The target was a DUF2262 domain-containing protein from Xanthocytophaga.

Target sequence: MSLQEYTLNQQLGSYEKNALIFSNQVRIAFDEQETALFDLEEYTLQIEQRLDWVKSNKELLDAELFALYPGYLEDEDDWEENPISEQEFVNRIQIDGINFFQDLSFQIFYNDGDTFWGHSIIIEVNENCDIDQTTIWG

Starting minibinder: SEEERREELVKELIRYFKLAFGYNPAFVDPLEIVIDKINVEDAEELLEVVKKVVELGDEETVREFKELLEELAEKYQ

Predicted complex (target, then binder):
Amino acid sequence: MSLQEYTLNQQLGSYEKNALIFSNQVRIAFDEQETALFDLEEYTLQIEQRLDWVKSNKELLDAELFALYPGYLEDEDDWEENPISEQEFVNRIQIDGINFFQDLSFQIFYNDGDTFWGHSIIIEVNENCDIDQTTIWG
Amino acid sequence: SEEERREELVKELIRYFKLAFGYNPAFVDPLEIVIDKINVEDAEELLEVVKKVVELGDEETVREFKELLEELAEKYQ
Repeated sequence: MSLQEYTLNQQLGSYEKNALIFSNQVRIAFDEQETALFDLEEYTLQIEQRLDWVKSNKELLDAELFALYPGYLEDEDDWEENPISEQEFVNRIQIDGINFFQDLSFQIFYNDGDTFWGHSIIIEVNENCDIDQTTIWG
Repeated sequence: SEEERREELVKELIRYFKLAFGYNPAFVDPLEIVIDKINVEDAEELLEVVKKVVELGDEETVREFKELLEELAEKYQ
């Protein structure tokens, strides 16, 4: 639970580690400038508690992804002949990152398993683990 | 010097990139390919577009940045 689990990415100025969440390798990150403002051991302990919340609330997070499906269908003219199902849409979208802010609010990043360009989904969660917003790009 | 200019551009690029995308792996991974080797001209172009992302925040501008970043990642790979 210490900073020793994290590696400093000096170019980007982030502390990063990997965790296994929903059977995916997920990058957990926070900006190194956050360490200047807090007791770092307490901060990383608070991060771990929120990671436990993420691991325990897959259904709630999946519900956010399911809610995007109607808009996704409207935007994908190319799939008119053979649209993916709602379940297939959610199954293609895989968690790949979580970024924590100074106030312990966080962003959960998903991608649709395509190469560089595909859908990028962001679920924003406040420090009390209330989902504030879900955004899709792509 | 040219290298000093490049380093200044890269620092500004990373600053604006973090404002636009945070540590989203979909954008960080290709960025890491380019920032060690990116030349001044390409860094200026990429910085100009990420500033638009920060200013406008719309899907078209994000797409413009992502397409440019992908092109540069292939170039510097």

All structures and outcomes described here were predicted by computer, and none was measured in an experiment.

The first design carried E59L. Binder E59, in helix 4, had hydrogen-bonded to the backbone of target G138. Predicted affinity decreased. Leucine packed against target W137 but could not form that bond, and binder F27 lost its own contact with W137, so the added hydrophobic contact probably did not repay the losses.

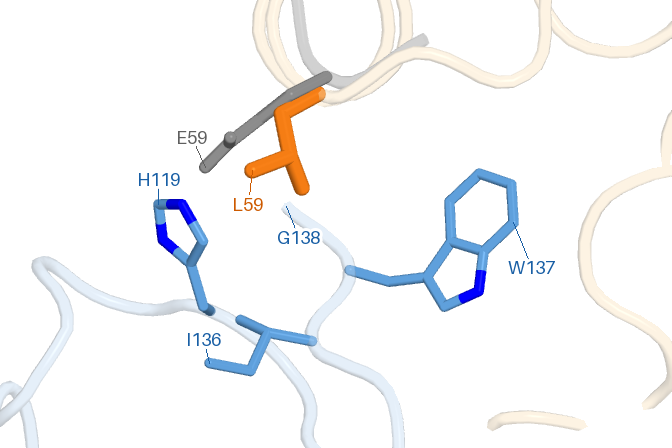
E59L near target W137 and G138, with the old side chain gray, the new one orange and target residues blue. In every panel, a dashed line is a polar contact in that particular model; the text counts only contacts that most of the models share.

N24R+E32G was also made from the starting sequence. Binder loop residue N24 had rested on target F109 and hydrogen-bonded to S120, while E32, in helix 2, had hydrogen-bonded to target N9 and touched L12. The pair was predicted to bind far more weakly. The model could not place it reliably. Arginine may have been too long for the asparagine's site, and glycine may have loosened the helix.

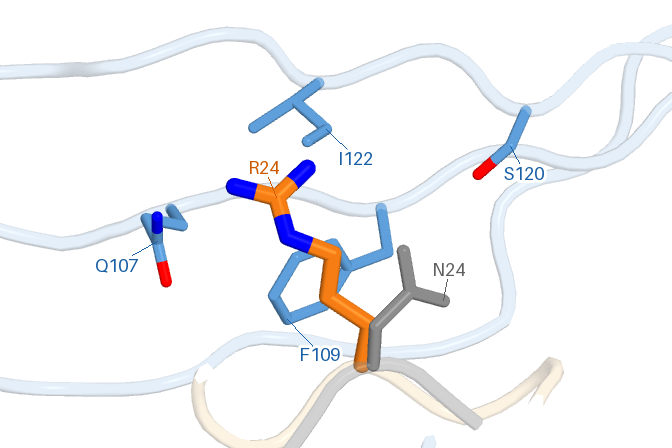
N24R, overlaid on the earlier design's pose, with target Q107, F109, S120 and I122.

I35S replaced a helix 2 isoleucine that lay against target Q11. This was predicted to diminish binding. Serine hydrogen-bonded to Q11, but binder Y23 shifted toward target E16 and gave up its bonds to target D31 and the L12 backbone. That rearrangement may have cost more than the new bond supplied.

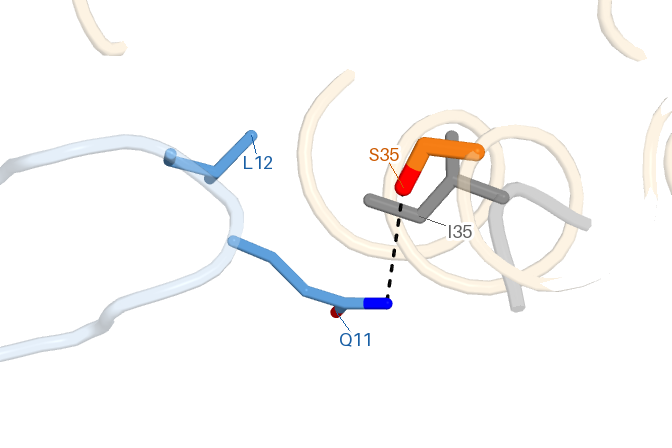
I35S beside target Q11 and L12.

G22N+E59D changed a binder loop glycine with no stable target contact, along with the glutamate bonded to target G138. The design was predicted to bind more tightly and became the current lead. N22 packed on target F101 and hydrogen-bonded to Q107, whereas the shorter D59 only grazed target W137. The new contacts suggested that N22 drove the gain, although it was not tested alone.

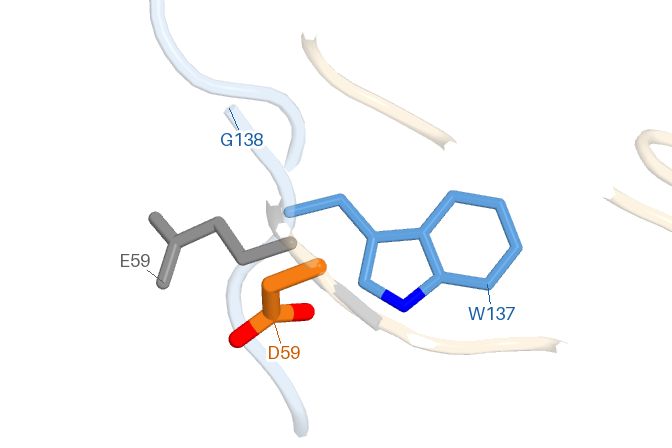
E59D with target W137 and G138.

P30A removed a helix 2 proline that had no lasting contact with the target. Predicted affinity fell relative to the current lead. Alanine only brushed target F116, while binder E32 lost a salt bridge to target R27 and binder D36 lost a hydrogen bond to target Q11. The rigid proline may have helped position this helix.

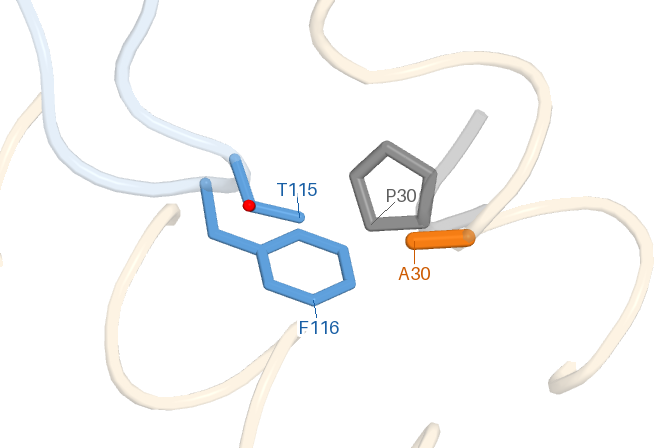
P30A near target T115 and F116.

P25F+D29E altered the same helix. Binder P25 had sat on target D96, G97 and F109, and binder D29 had formed a salt bridge with target R27. A large decrease in affinity was predicted. Phenylalanine spread across more of the target's strands, including A29, I98 and N99, but E29 made no consistent contact and binder N22 lost its bond to target Q107. The bulky ring may have displaced its neighbors, or the longer acid may have been unable to keep the salt bridge.

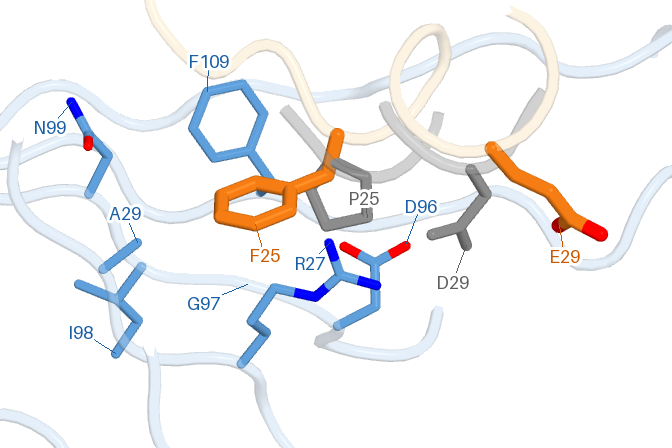
P25F+D29E with target R27, A29, D96, G97, I98, N99 and F109.

A26M lengthened a helix 2 side chain that had scarcely reached target S120. The substitution was predicted to boost binding, and this design became the current lead. Methionine packed against target N111, G118, H119 and S120. Its flexible, nonpolar chain probably covered surface that alanine had left open, outweighing the loss of the bond between binder D36 and target Q11.

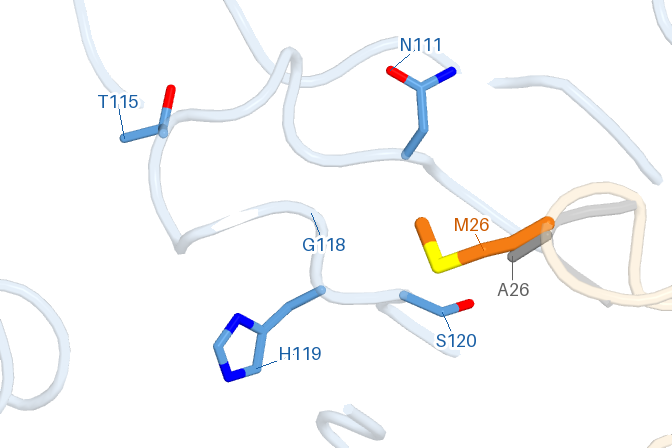
A26M among target N111, G118, H119 and S120.

A73V changed a helix 4 alanine with no regular target contact. Predicted affinity stayed about the same, and the substitution was not kept. Both V73 and binder P30 now packed on target F116, and binder D36 regained its bond to target Q11. The contacts did not explain why no benefit followed.

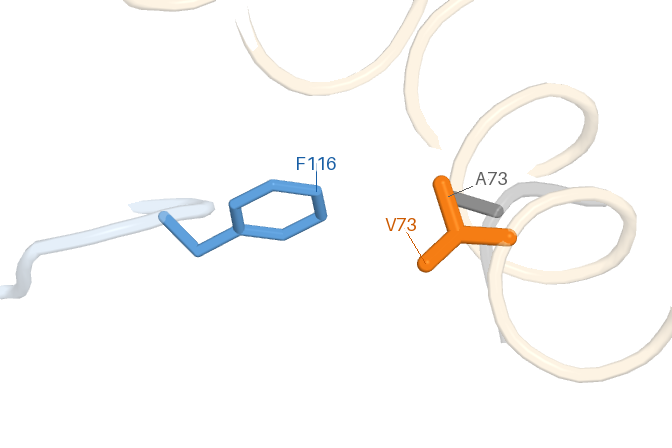
A73V next to target F116.

In N22E+D59E, the residues replaced were binder N22, which met target F101 and Q107, and binder D59, which lightly touched target I136 and W137. This design was predicted to bind more weakly than the current lead. E22 still packed on F101 but lacked the Q107 hydrogen bond, and E59 found no steady partner. An amide can both donate and accept hydrogen bonds, so it may have suited position 22 better than a carboxylate, though the change at 59 could also have contributed.

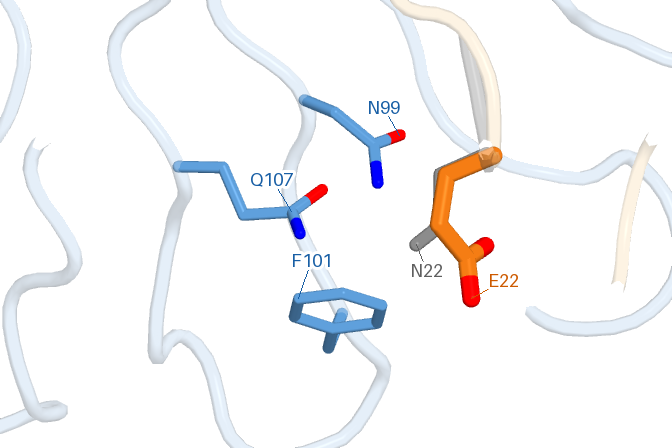
N22E with target N99, F101 and Q107.

K18Y+N24A replaced binder K18, in helix 1, which had formed a salt bridge with target D31 and a hydrogen bond to the L12 backbone. It also replaced N24, the partner of target F109 and S120. Predicted affinity dropped sharply. No dependable complex emerged. Tyrosine lacks lysine's charge and alanine's side chain cannot hydrogen-bond, so either polar anchor, or both, may have been needed.

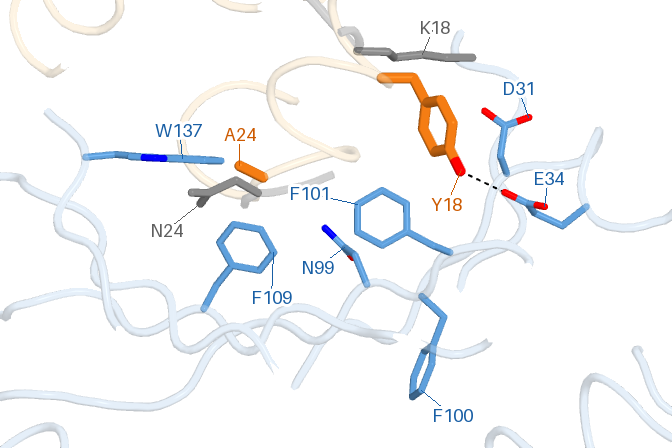
K18Y+N24A with target D31, N99, F101 and F109.

I14E+M26K exchanged binder I14, a helix 1 residue packed on target Q11 and L12, and binder M26, which covered target N111 and G118 through S120. The result was predicted to bind much more weakly. Its position on the target was uncertain. Both substitutions put charge where nonpolar side chains had packed, and stripping water from those charges would probably have been costly.

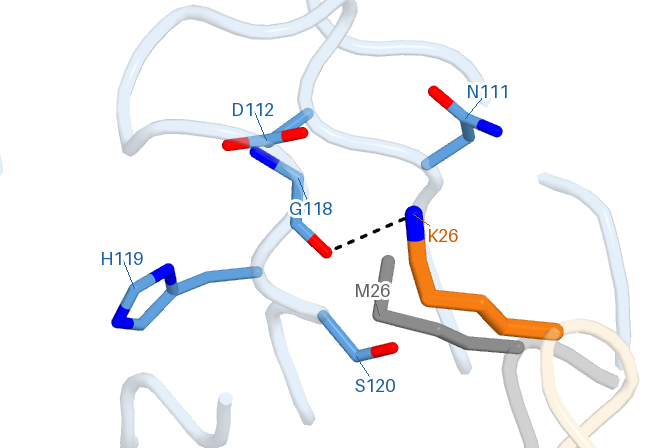
M26K near target N111, G118, H119 and S120.

P25K+E32K placed lysines in helix 2. Binder P25 had lain on target D96, G97 and F109. Binder E32 had contacted target N9 and L12 and paired with R27, while sitting close to the like-charged E16. The substitutions were predicted to diminish binding greatly. Docking was too uncertain to assign new contacts. Target R27 may have repelled the lysines, and K25, like F25 earlier, may have been too large for the proline's site.

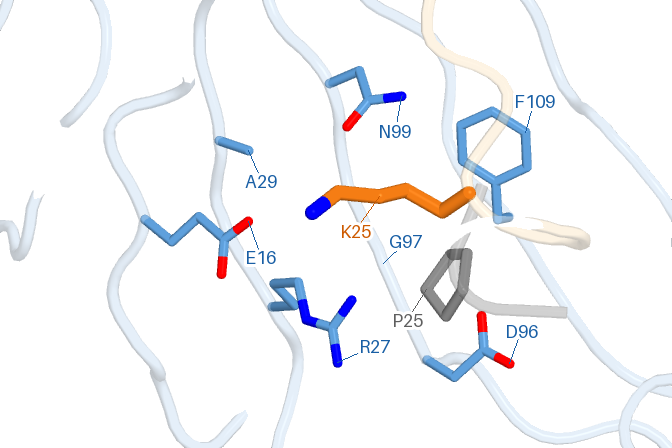
P25K with target R27, D96, G97 and F109.

L31F+E32S changed that glutamate again, together with binder L31, which had only skimmed target L12. Predicted affinity increased, making this the current lead. F31 packed on L12, S32 lightly touched target Q11 and L12, and binder D59 gained a hydrogen bond to the backbone of target G138. The larger ring may have improved hydrophobic packing, and serine may have relieved repulsion from target E16, but their shares could not be separated. The E32 salt bridge was evidently dispensable here.

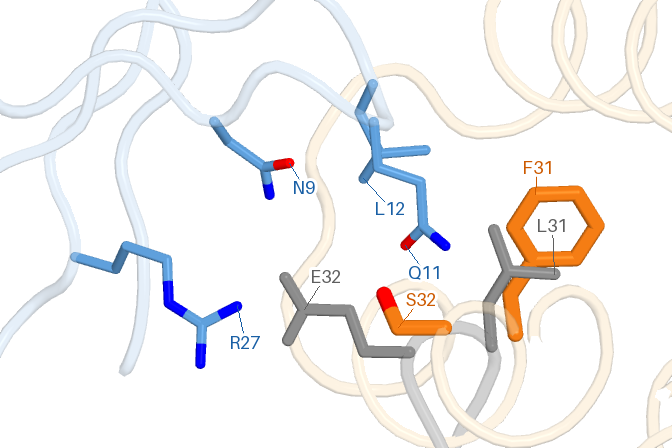
L31F+E32S with target N9, Q11, L12 and R27.

F21D+N22S replaced binder F21, in helix 1, which packed on target W137, and binder N22, which engaged target F101 and Q107. Much weaker binding was predicted. D21 made only glancing contact with target Q107, F109 and I122, S22 held no stable contact, and binder D59 lost its bond to target G138. Trading aromatic packing for a charge probably hurt, and serine may have been too short to stand in for asparagine.

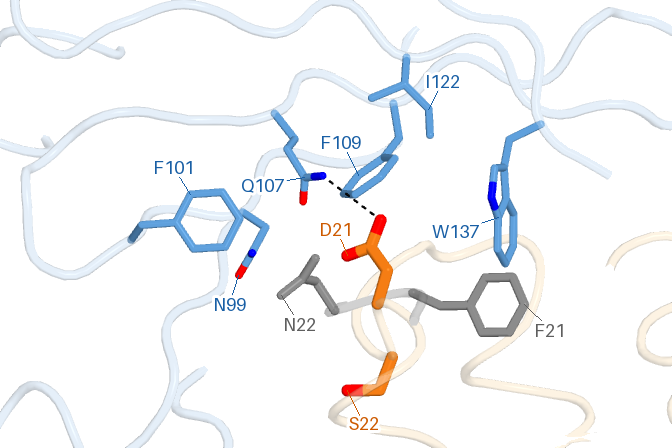
F21D+N22S with target F101, Q107, F109, I122 and W137.

F21P+N24F again changed the binder's phenylalanine on target W137, this time with the asparagine that met target F109 and S120. Predicted affinity decreased steeply. The binder shifted on the target: P21 had no steady contact, and F24 touched F109 without the S120 bond. Binder N22 left target F101, and binder Y23 lost target S14 and its bond to the L12 backbone. Proline may have distorted helix 1, and the two substitutions together probably unseated the adjoining loop.

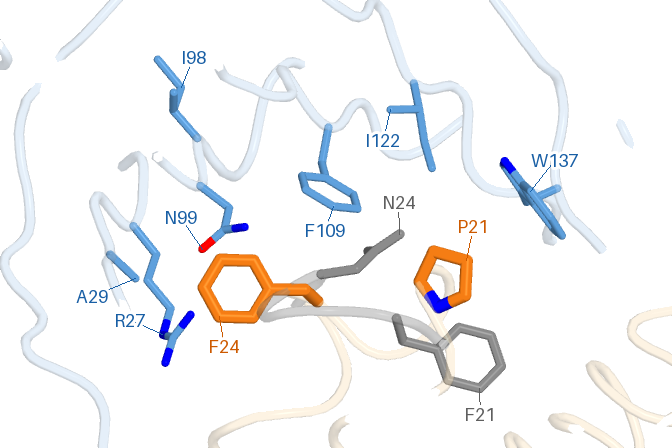
F21P+N24F with target N99, F109, I122 and W137.

K66W changed a helix 4 lysine that packed on target W117 and hydrogen-bonded to the backbone of W117 and G118. The design was predicted to bind about as tightly as the current lead and was not carried forward. Tryptophan kept the W117 packing without the hydrogen bonds, and binder M26 lost touch with target N111. Aromatic contact may have roughly offset those losses.

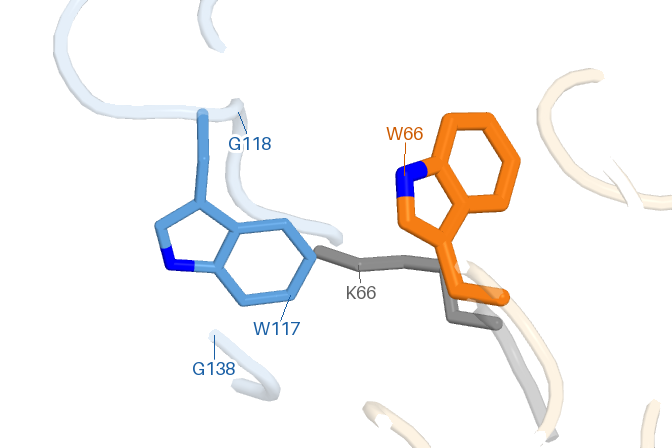
K66W beside target W117 and G118.

The best design overall carried G22N+A26M+L31F+E32S+E59D and was predicted to bind far more tightly than the starting minibinder.

Its sequence: SEEERREELVKELIRYFKLAFNYNPMFVDPFSIVIDKINVEDAEELLEVVKKVVELGDDETVREFKELLEELAEKYQ

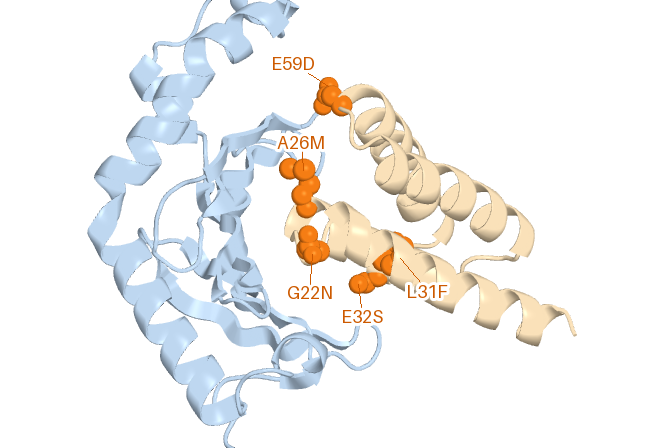
The whole final complex, with the target pale blue, the binder pale orange and the side chains that differ from the start as orange spheres.

The predictions favored a binder whose loop and adjoining helix fitted closely onto the target's strands. Binder N22 and N24 offered amides to target Q107 and S120, Y23 and the positive K18 engaged target D31, the compact P25 lay over target G97, and the acidic D29 paired with target R27. Nonpolar side chains carried much of the rest: binder M26 against target N111 and G118 through S120, I14 and F31 on target L12, I35 on target Q11, and F21 on target W137. Proline was preferred to alanine at binder position 30, and an acid at 59 could bond to target G138. Serine was accepted at 32 alongside F31, while larger nonpolar residues at 66 and 73 brought no predicted gain.

The predictions disfavored charge at binder positions 14, 21 and 26, large side chains at 25, and the loss of K18, N22, N24 or D29. These warnings came from paired substitutions, so the cost of each alone remained uncertain.